# Shaping a minibinder against a nuclear transport factor 2 family protein

The target was a nuclear transport factor 2 family protein from Actinomycetota, possibly a single domain of it.

Target sequence: MTVGVDPTPCRALLEGIRARDGDRIAACFGPGAVLRALTPHQLREEHGPEAIADRYRYWLEPLAGFEVVEADATPIADRVRVRYWFRGRDPEKGPQENEHTAYATVESGRISALNLSCAGFRPAGPPDGSAA

Starting binder: EEEEEDEEDLELLEEFEEKVLSALESGKKKDIEAVMDEFFIKFSKSKKSVAKKAFKIVQKILSEYGYDDDDSDEYNPRKYILEQIQIMLLSLIQ

Predicted starting complex, target first:
């Protein structure tokens, strides 16, 4: 009766993100899945697992020394809240960081919708997280 | 089943606006996250029409701060916070 949403496909998504493995990322999404991503000044939609994975490749692959600093996938009501904070080095801008907060719908063990807010890249602080 | 606002829905929307403004004023990440978590749960239990009205409230706040007419590329933490709340509400409307 009160079965919570299974976060497993979202945790698999986080592992795919950590690895920057677009094929693993695509595998987390159902065939009709939709990504809605609010980036600075633009809402983007990607339809289907391959287009979604390509969006993640665009975000993640340019960064040298890429790492996920913090991540979680937590059931909340009938969704899974997915959060991750990541860093990497841009060849021209130096250390950068970004964060995403998203709400996922899970159907049949796959993500069917992911609504995501993207902070945009900004200069990264020291690894100890001293910025306020 | 119609788009009908009862007293509980109106009270929820008023509480939402008050807490969003308060969290924006404080600027603390924990306060903003608490508001988002609280109202995600409350609006998930409501009709979609209530979440749509909450989305319009955030649009109104953006306009009152002048952020809907902002074509600057400068990072603005308050604008970003309001946009995060909008995407949260969009997830409930969709």
């Amino acid at each position: 009766m009160t079965v919570g949403v299974d976060p497993t496909p979202c945790r698999a998504l986080l592992e795919g993100i950590r690895a920057r493995d677009g094929d693993r990322i695509a595998a987390c999404f159902g065939p009709g899945a939709v990504l809605r991503a609010l980036t600075p000044h633009q809402l983007r939609e990607e339809h289907g697992p391959e287009a979604i994975a390509d969006r993640y490749r665009y975000w993640l692959e340019p960064l040298a020394g890429f790492e996920v600093v913090e991540a979680d996938a937590t059931p909340i009501a009938d969704r899974v809240r997915v959060r991750y904070w990541f860093r990497g080095r841009d060849p021209e801008k130096g250390p950068q960081e970004n964060e995403h907060t998203a709400y996922a719908t899970v159907e049949s063990g796959r993500i069917s919708a992911l609504n995501l807010s993207c902070a945009g890249f900004r200069p990264a602080g020291p690894p100890d997280g001293s910025a306020a | 089943e119609e788009e009908e606002e009862d007293e509980e829905d109106l009270e929820l929307l008023e509480e939402f606006e008050e807490k969003v403004l308060s969290a924006l004023e404080s600027g603390k990440k924990k306060d903003i996250e608490a508001v988002m978590d609280e109202f995600f749960i409350k609006f998930s239990k409501s009709k979609k029409s209530v979440a749509k009205k909450a989305f319009k409230i955030v649009q109104k706040i953006l306009s009152e701060y002048g952020y809907d007419d902002d074509d600057s590329d400068e990072y603005n933490p308050r604008k970003y916070i309001l946009e995060q709340i909008q995407i949260m509400l969009l997830s409930l409307i969709q």

Nothing here was measured in an experiment: all structures and binding effects were computational predictions.

## Helix 4 and the target's strands

With I87G/L90N, the binder was predicted to hold the target about as well as the starting design. In binder helix 4, I87 had rested against target L38, N115, L116 and S117, whereas glycine only grazed that patch. Position 90 was marginal with either residue. The contacts did not explain why losing the isoleucine cost so little, and the starting sequence remained the working design.

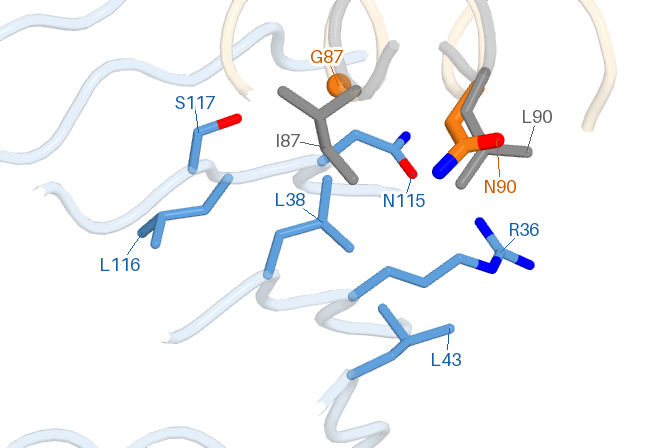
I87G/L90N, with old side chains in gray, new ones in orange and target residues, including R36, L38 and N115, in blue. These views use one predicted model apiece and draw its polar contacts as dashes; the text follows the consensus of the predictions, so the two can differ.

The next candidate was M88F/L92M, and predicted affinity worsened. In helix 4, M88 had lain against target Y103 and L92 had brushed target R79, but neither replacement kept a steady contact. A rigid ring may have fitted less easily than flexible methionine. Both swaps were dropped.

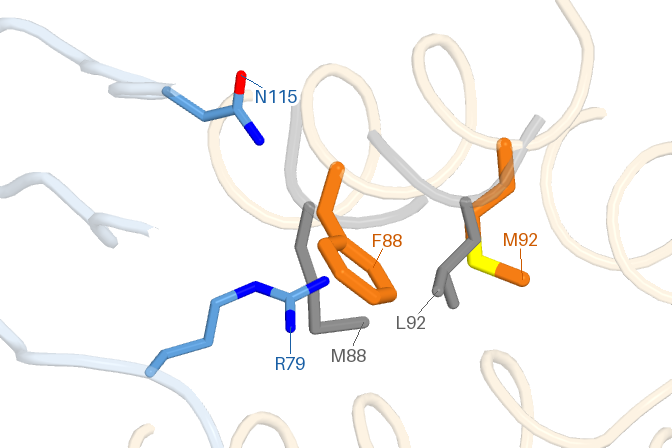
M88F/L92M near target R79 and N115, with the old binder laid onto the new pose.

## The edges of helix 2

When the binder took on K29P/I41L, its modelled engagement was preserved. Proline gave up K29's faint touch on target W85, while L41 skimmed target I76, as isoleucine had, and also A77. Such light contacts probably left little to gain or lose, and the working design stayed unchanged.

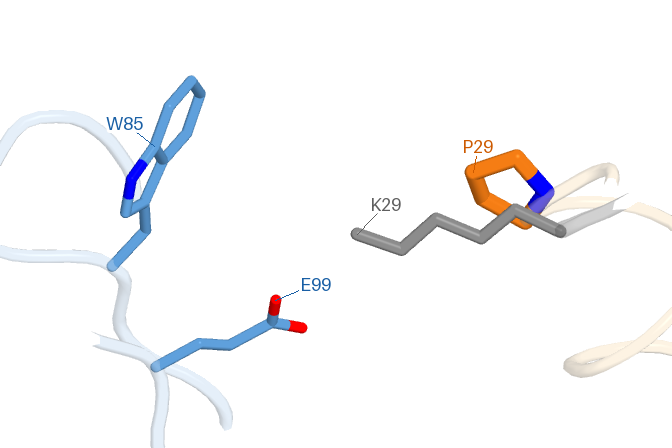
K29P beside target W85 and E99.

## Around target P40, T101 and Y103

With D73G/E83M, the binder was expected to bind more avidly. In helix 4, E83 had leaned only on target L38, whereas methionine also reached T39 and P40, plausibly because an uncharged chain suited this largely nonpolar patch. G73, in a binder loop, just brushed target P40 and H41, and binder Y80 gained a hydrogen bond to the backbone of target E99. Neither swap was tested alone, and both entered the working design.

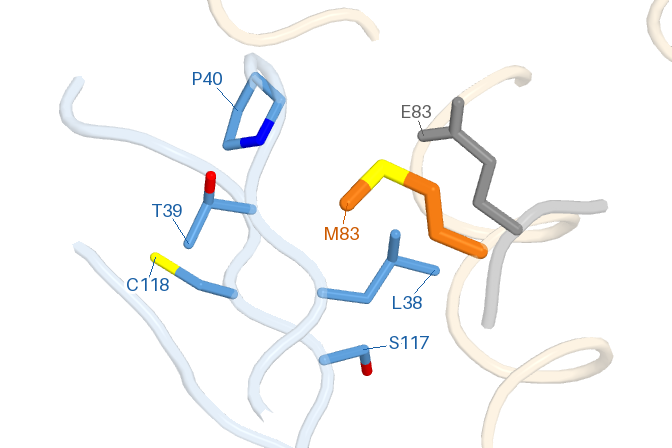
E83M with target L38, T39 and P40.

Next came F40H/Q84F, and predicted affinity fell sharply. In helix 2, histidine kept F40's contacts with target I76, R79 and Y103 but lost A77. In helix 4, F84 touched more of the target but could not make glutamine's hydrogen bond to target T101, and binder Y80 lost its bond to target E99. Either a more polar ring at 40 or the missing hydrogen bonds could have been responsible. The pair was discarded.

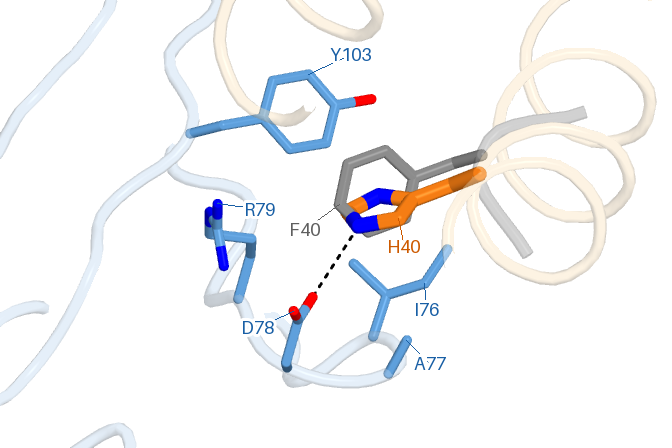
F40H among target I76, A77, R79 and Y103.

Once the binder carried Y67F/M83F, its computed engagement was impaired. Loop position 67 had no lasting target contact either way. F83 kept target L38 but lost T39 and P40, suggesting that a ring could not follow the surface as methionine had. The working design kept Y67 and M83.

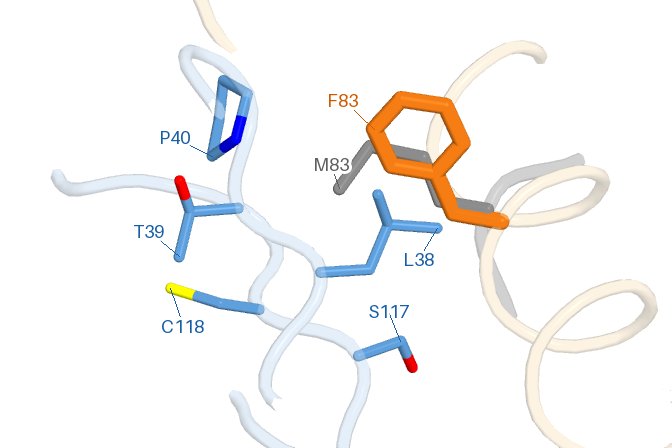
M83F beside target L38, T39 and P40.

With Q84L/M88Y, the binder was predicted to bind far less avidly. Leucine still met target T101, but without the hydrogen bond, and tyrosine still met target Y103. Binder F40 also lost target R79, and binder I41 lost target I76, hinting that changes in helix 4 could unsettle helix 2. Neither swap was kept.

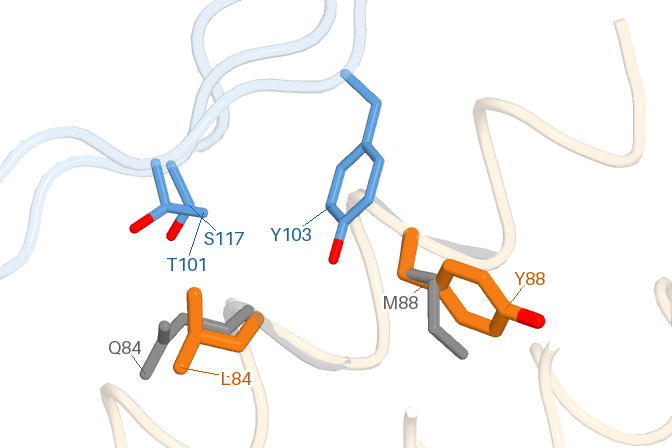
Q84L/M88Y with target T101, Y103 and S117.

## Binder position 80 and the preceding loop

For Y80W/M83W, predicted affinity worsened. In helix 4, Y80 had hydrogen-bonded to target T101 and the E99 backbone. W80 stayed against target E99, C118 and A119 but lost both bonds and the S117 contact, while W83 covered the same residues as methionine. Two bulky rings a helical turn apart may have crowded each other, and the candidate was set aside.

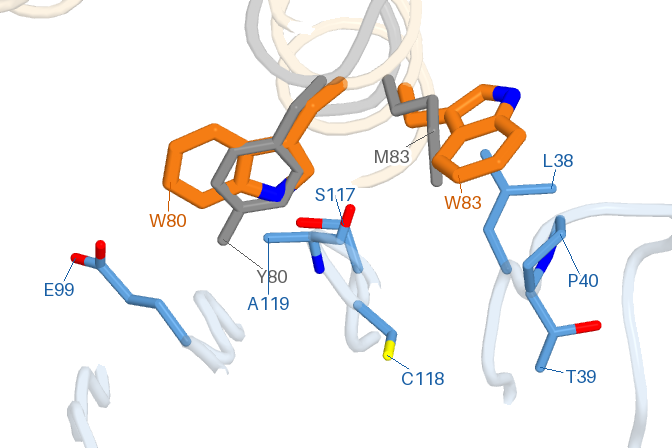
Y80W/M83W with target L38, P40, E99, C118 and A119.

Taking on Y80L/L90Q impaired the binder's modelled engagement. Of tyrosine's contacts, leucine retained only target A119, and binder Y75 lost its own hold on that residue. Q90 was as peripheral as L90 had been, so the smaller side chain at 80 was the likelier cause. The swaps were not adopted.

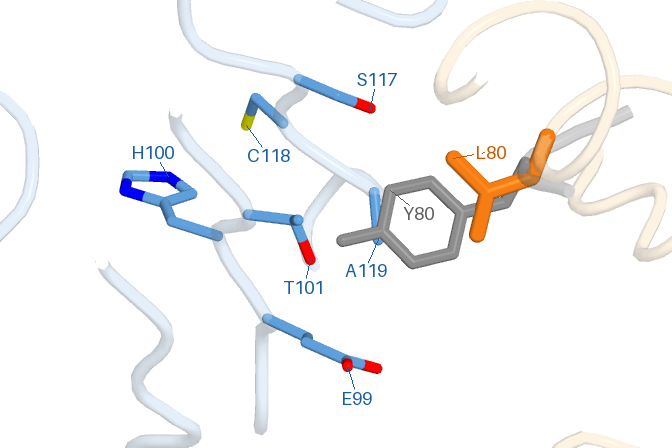
Y80L facing target E99, T101, S117 and A119.

With G73W/Q94I, the binder was expected to bind much as before. Tryptophan settled against target H41 and isoleucine against target R36, firming up two glancing loop contacts, while binder K29 came near the like-charged target R83. Those effects may have cancelled, or each may have mattered little. The working design did not change.

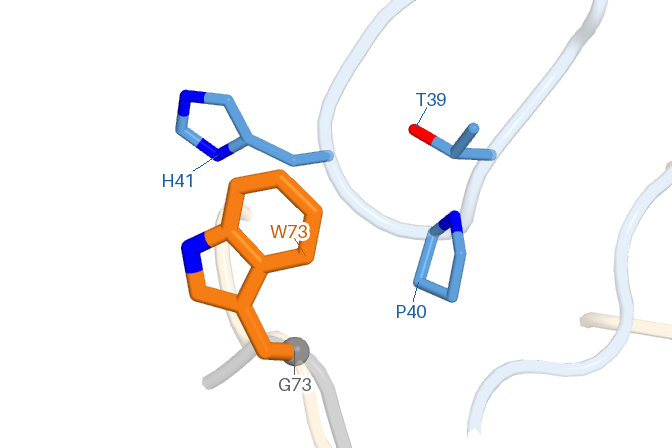
G73W near target T39, P40 and H41.

## The charged patch and the strands around target Y103

The next candidate was E33R/I87V, and predicted affinity improved. In helix 2, E33 had formed a salt bridge with target R83. Arginine paired with target E70 instead and lay against R83 despite their shared charge, as the flat ends of arginines can. V87 kept all of isoleucine's partners with a smaller side chain. The new pairing may have helped, but the effects could not be separated, and both swaps joined the working design.

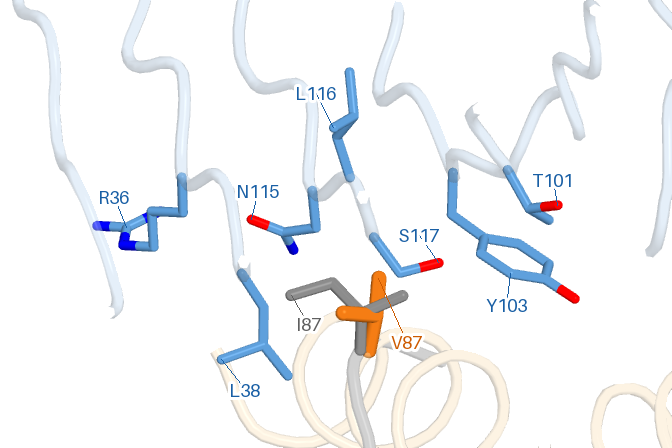
I87V among target L38, N115, L116 and S117.

When the binder took on Q84K/M88I, its computed engagement was severely impaired. K84 stayed against target T101 without glutamine's hydrogen bond, I88 still touched target Y103, and binder R33 no longer rested on target R83. As with phenylalanine and leucine at 84, a large setback accompanied the loss of that bond, although each case included another swap. The pair was rejected.

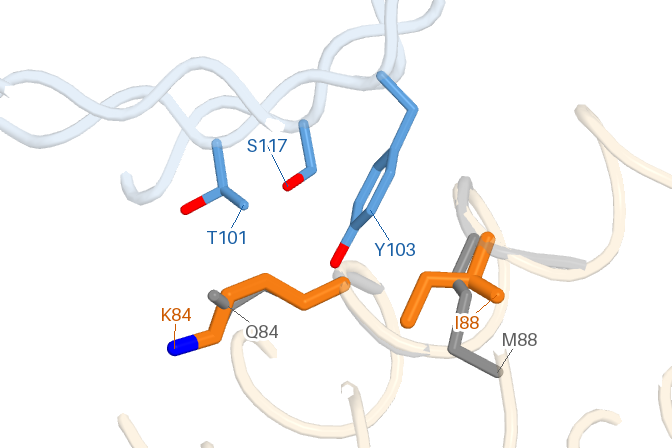
Q84K/M88I beside target T101, Y103 and S117.

With E7D/M88F, the binder was predicted to bind less avidly. Position 7, in helix 1, made no steady target contact, so suspicion fell on F88. The ring reached target Y103 this time, but binder M36 lost that same partner, and binder I41 and R33 lost their packing against the target. Phenylalanine may have disturbed the seating of helix 2, and neither swap was retained.

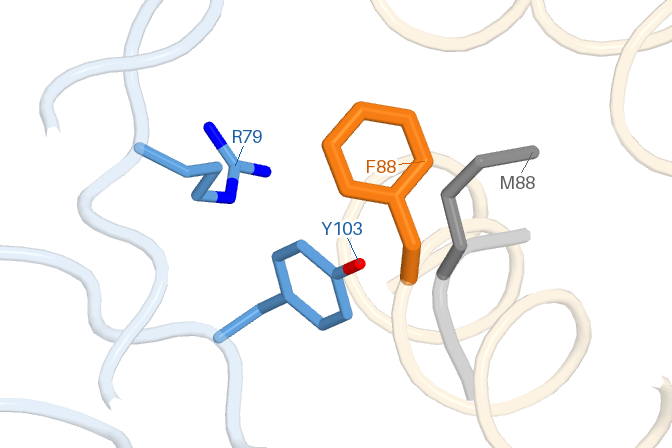
M88F with target R79 and Y103.

For R33D/M36S, both in helix 2, predicted affinity dropped steeply. Aspartate restored a salt bridge to target R83 but gave up the one to E70. Serine scarcely reached target Y103, which M36 had covered, and binder I41 and Q84 lost packing too. Two shorter side chains probably left the interface looser despite the favorable charge pair. The working design kept R33 and M36.

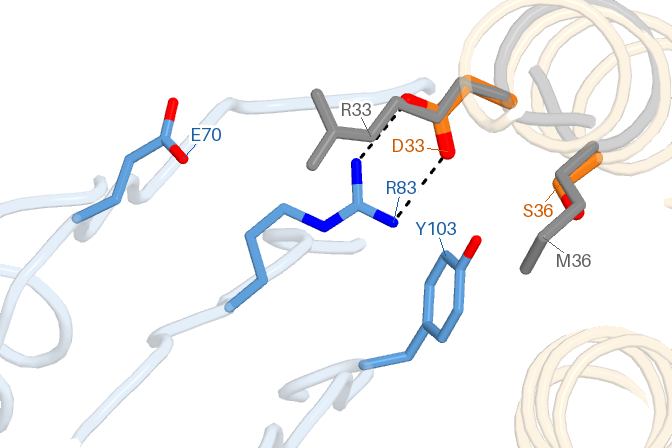
R33D/M36S near target E70, R83 and Y103.

## The two ends of helix 4

Giving the binder K29H/Y80L greatly impaired its modelled engagement. H29 only skimmed target W85 and E99. L80 again lost tyrosine's hydrogen bonds and kept only target A119, from which binder Y75 again slipped away. Seeing this with two different partner swaps suggested that leucine was too small here. The candidate was dropped.

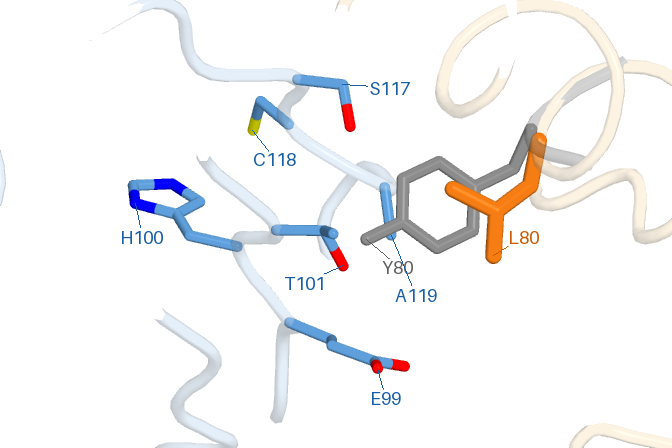
Y80L with target E99, T101, C118 and A119.

With Y80W/L90F, the binder was expected to bind far more avidly. W80 lacked tyrosine's hydrogen bonds but spread across target E99, H100, T101, S117, C118 and A119. Where L90 had merely brushed target N115, F90 nestled against R36, L38, L43 and N115. Elsewhere, binder R33 gained a salt bridge to target E99, binder L62 met target P40 and binder D71 hydrogen-bonded to target T39, although binder Q94 lost a bond to target R36.

Tryptophan at 80 had fared worse alongside W83, so either it needed a slimmer neighbor or F90 supplied much of the gain. Both swaps passed into the working design.

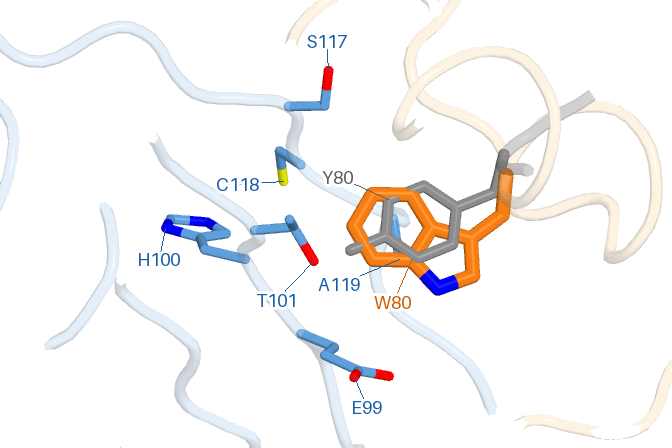
Y80W among target E99, H100, T101, S117, C118 and A119.

## The binder loop beside target H41

Next came D71L/Y75E, and predicted affinity worsened greatly. D71 had hydrogen-bonded to target T39 and the backbone of H41 and Q42, which leucine's side chain could not do. Y75 had lain along target A119, G120 and R122, whereas glutamate hardly reached the first two. Binder W80 also lost target H100 and T101, suggesting that the loop helped to position helix 4. Both swaps were discarded.

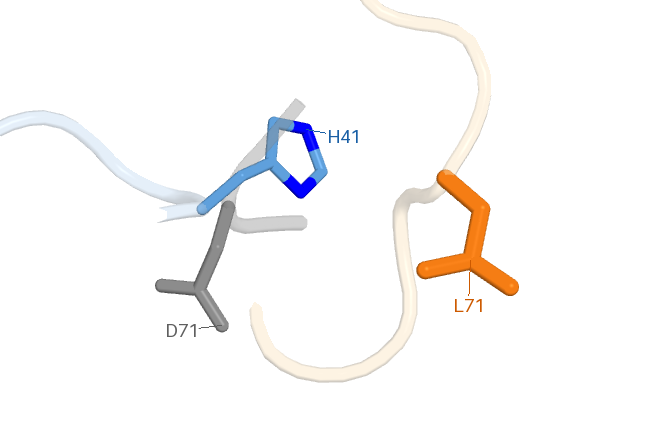
D71L near target H41, with the old binder laid onto the new pose.

## Where helices 2 and 4 share target Y103

When the binder took on F40L/M88Q, its predicted engagement was severely impaired. F40 had covered target I76, A77, R79 and Y103, sharing the last with binder M88. The candidate could not be placed reliably on the target, so its contacts were unknown. Shrinking one nonpolar side chain and making the other polar may have undermined the shared patch. The working design stood.

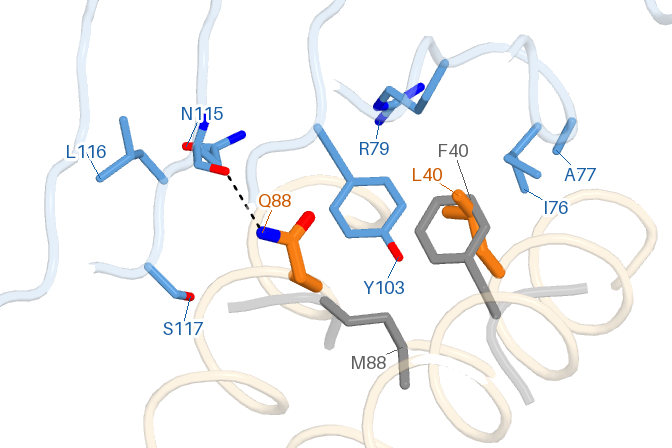
F40L/M88Q with target I76, A77, R79 and Y103.

## What the target wants from a binder

The best design overall carried E33R/D73G/Y80W/E83M/I87V/L90F. It had a confidently modelled interface and was predicted to bind far better than the starting design.

Final binder: EEEEEDEEDLELLEEFEEKVLSALESGKKKDIRAVMDEFFIKFSKSKKSVAKKAFKIVQKILSEYGYDDDDSGEYNPRKWILMQIQVMLFSLIQ

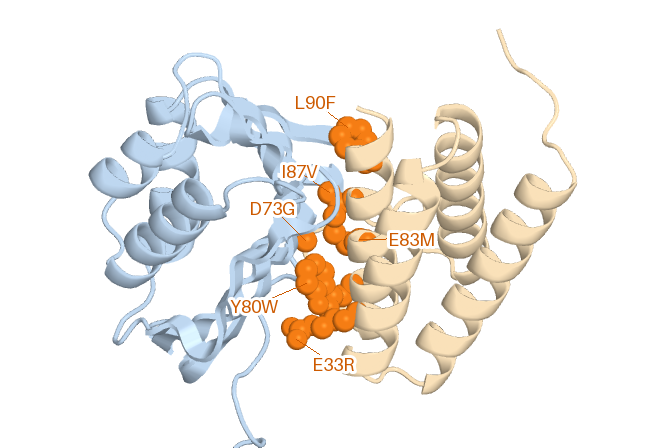
The whole final complex, with the target in pale blue, the binder in pale orange and side chains that differ from the start as orange spheres.

Along binder helix 4, the predictions favored a large aromatic at 80 over target E99 to T101 and S117 to A119, and phenylalanine at 90 by target R36, L38 and L43. Between them, they favored flexible methionines at 83 and 88, glutamine at 84 to hydrogen-bond with target T101, and a compact valine at the fairly tolerant position 87. Binder Q86 and S91 added hydrogen bonds but were never varied.

In helix 2, they favored arginine at 33 within reach of target E70 and E99, methionine at 36 and phenylalanine at 40 against target Y103, with the unchanged binder D37 pairing with target R81. In the binder loop, they favored a hydrogen-bonding aspartate at 71 and tyrosine at 75.

The predictions argued against replacing binder F40, Q84 or M88, placing leucine at 80 or a ring at 83, shortening 33 and 36 together, and removing the loop's D71 and Y75. Because every candidate carried two swaps, each of these preferences remained an inference, best supported where a pattern recurred with different partners.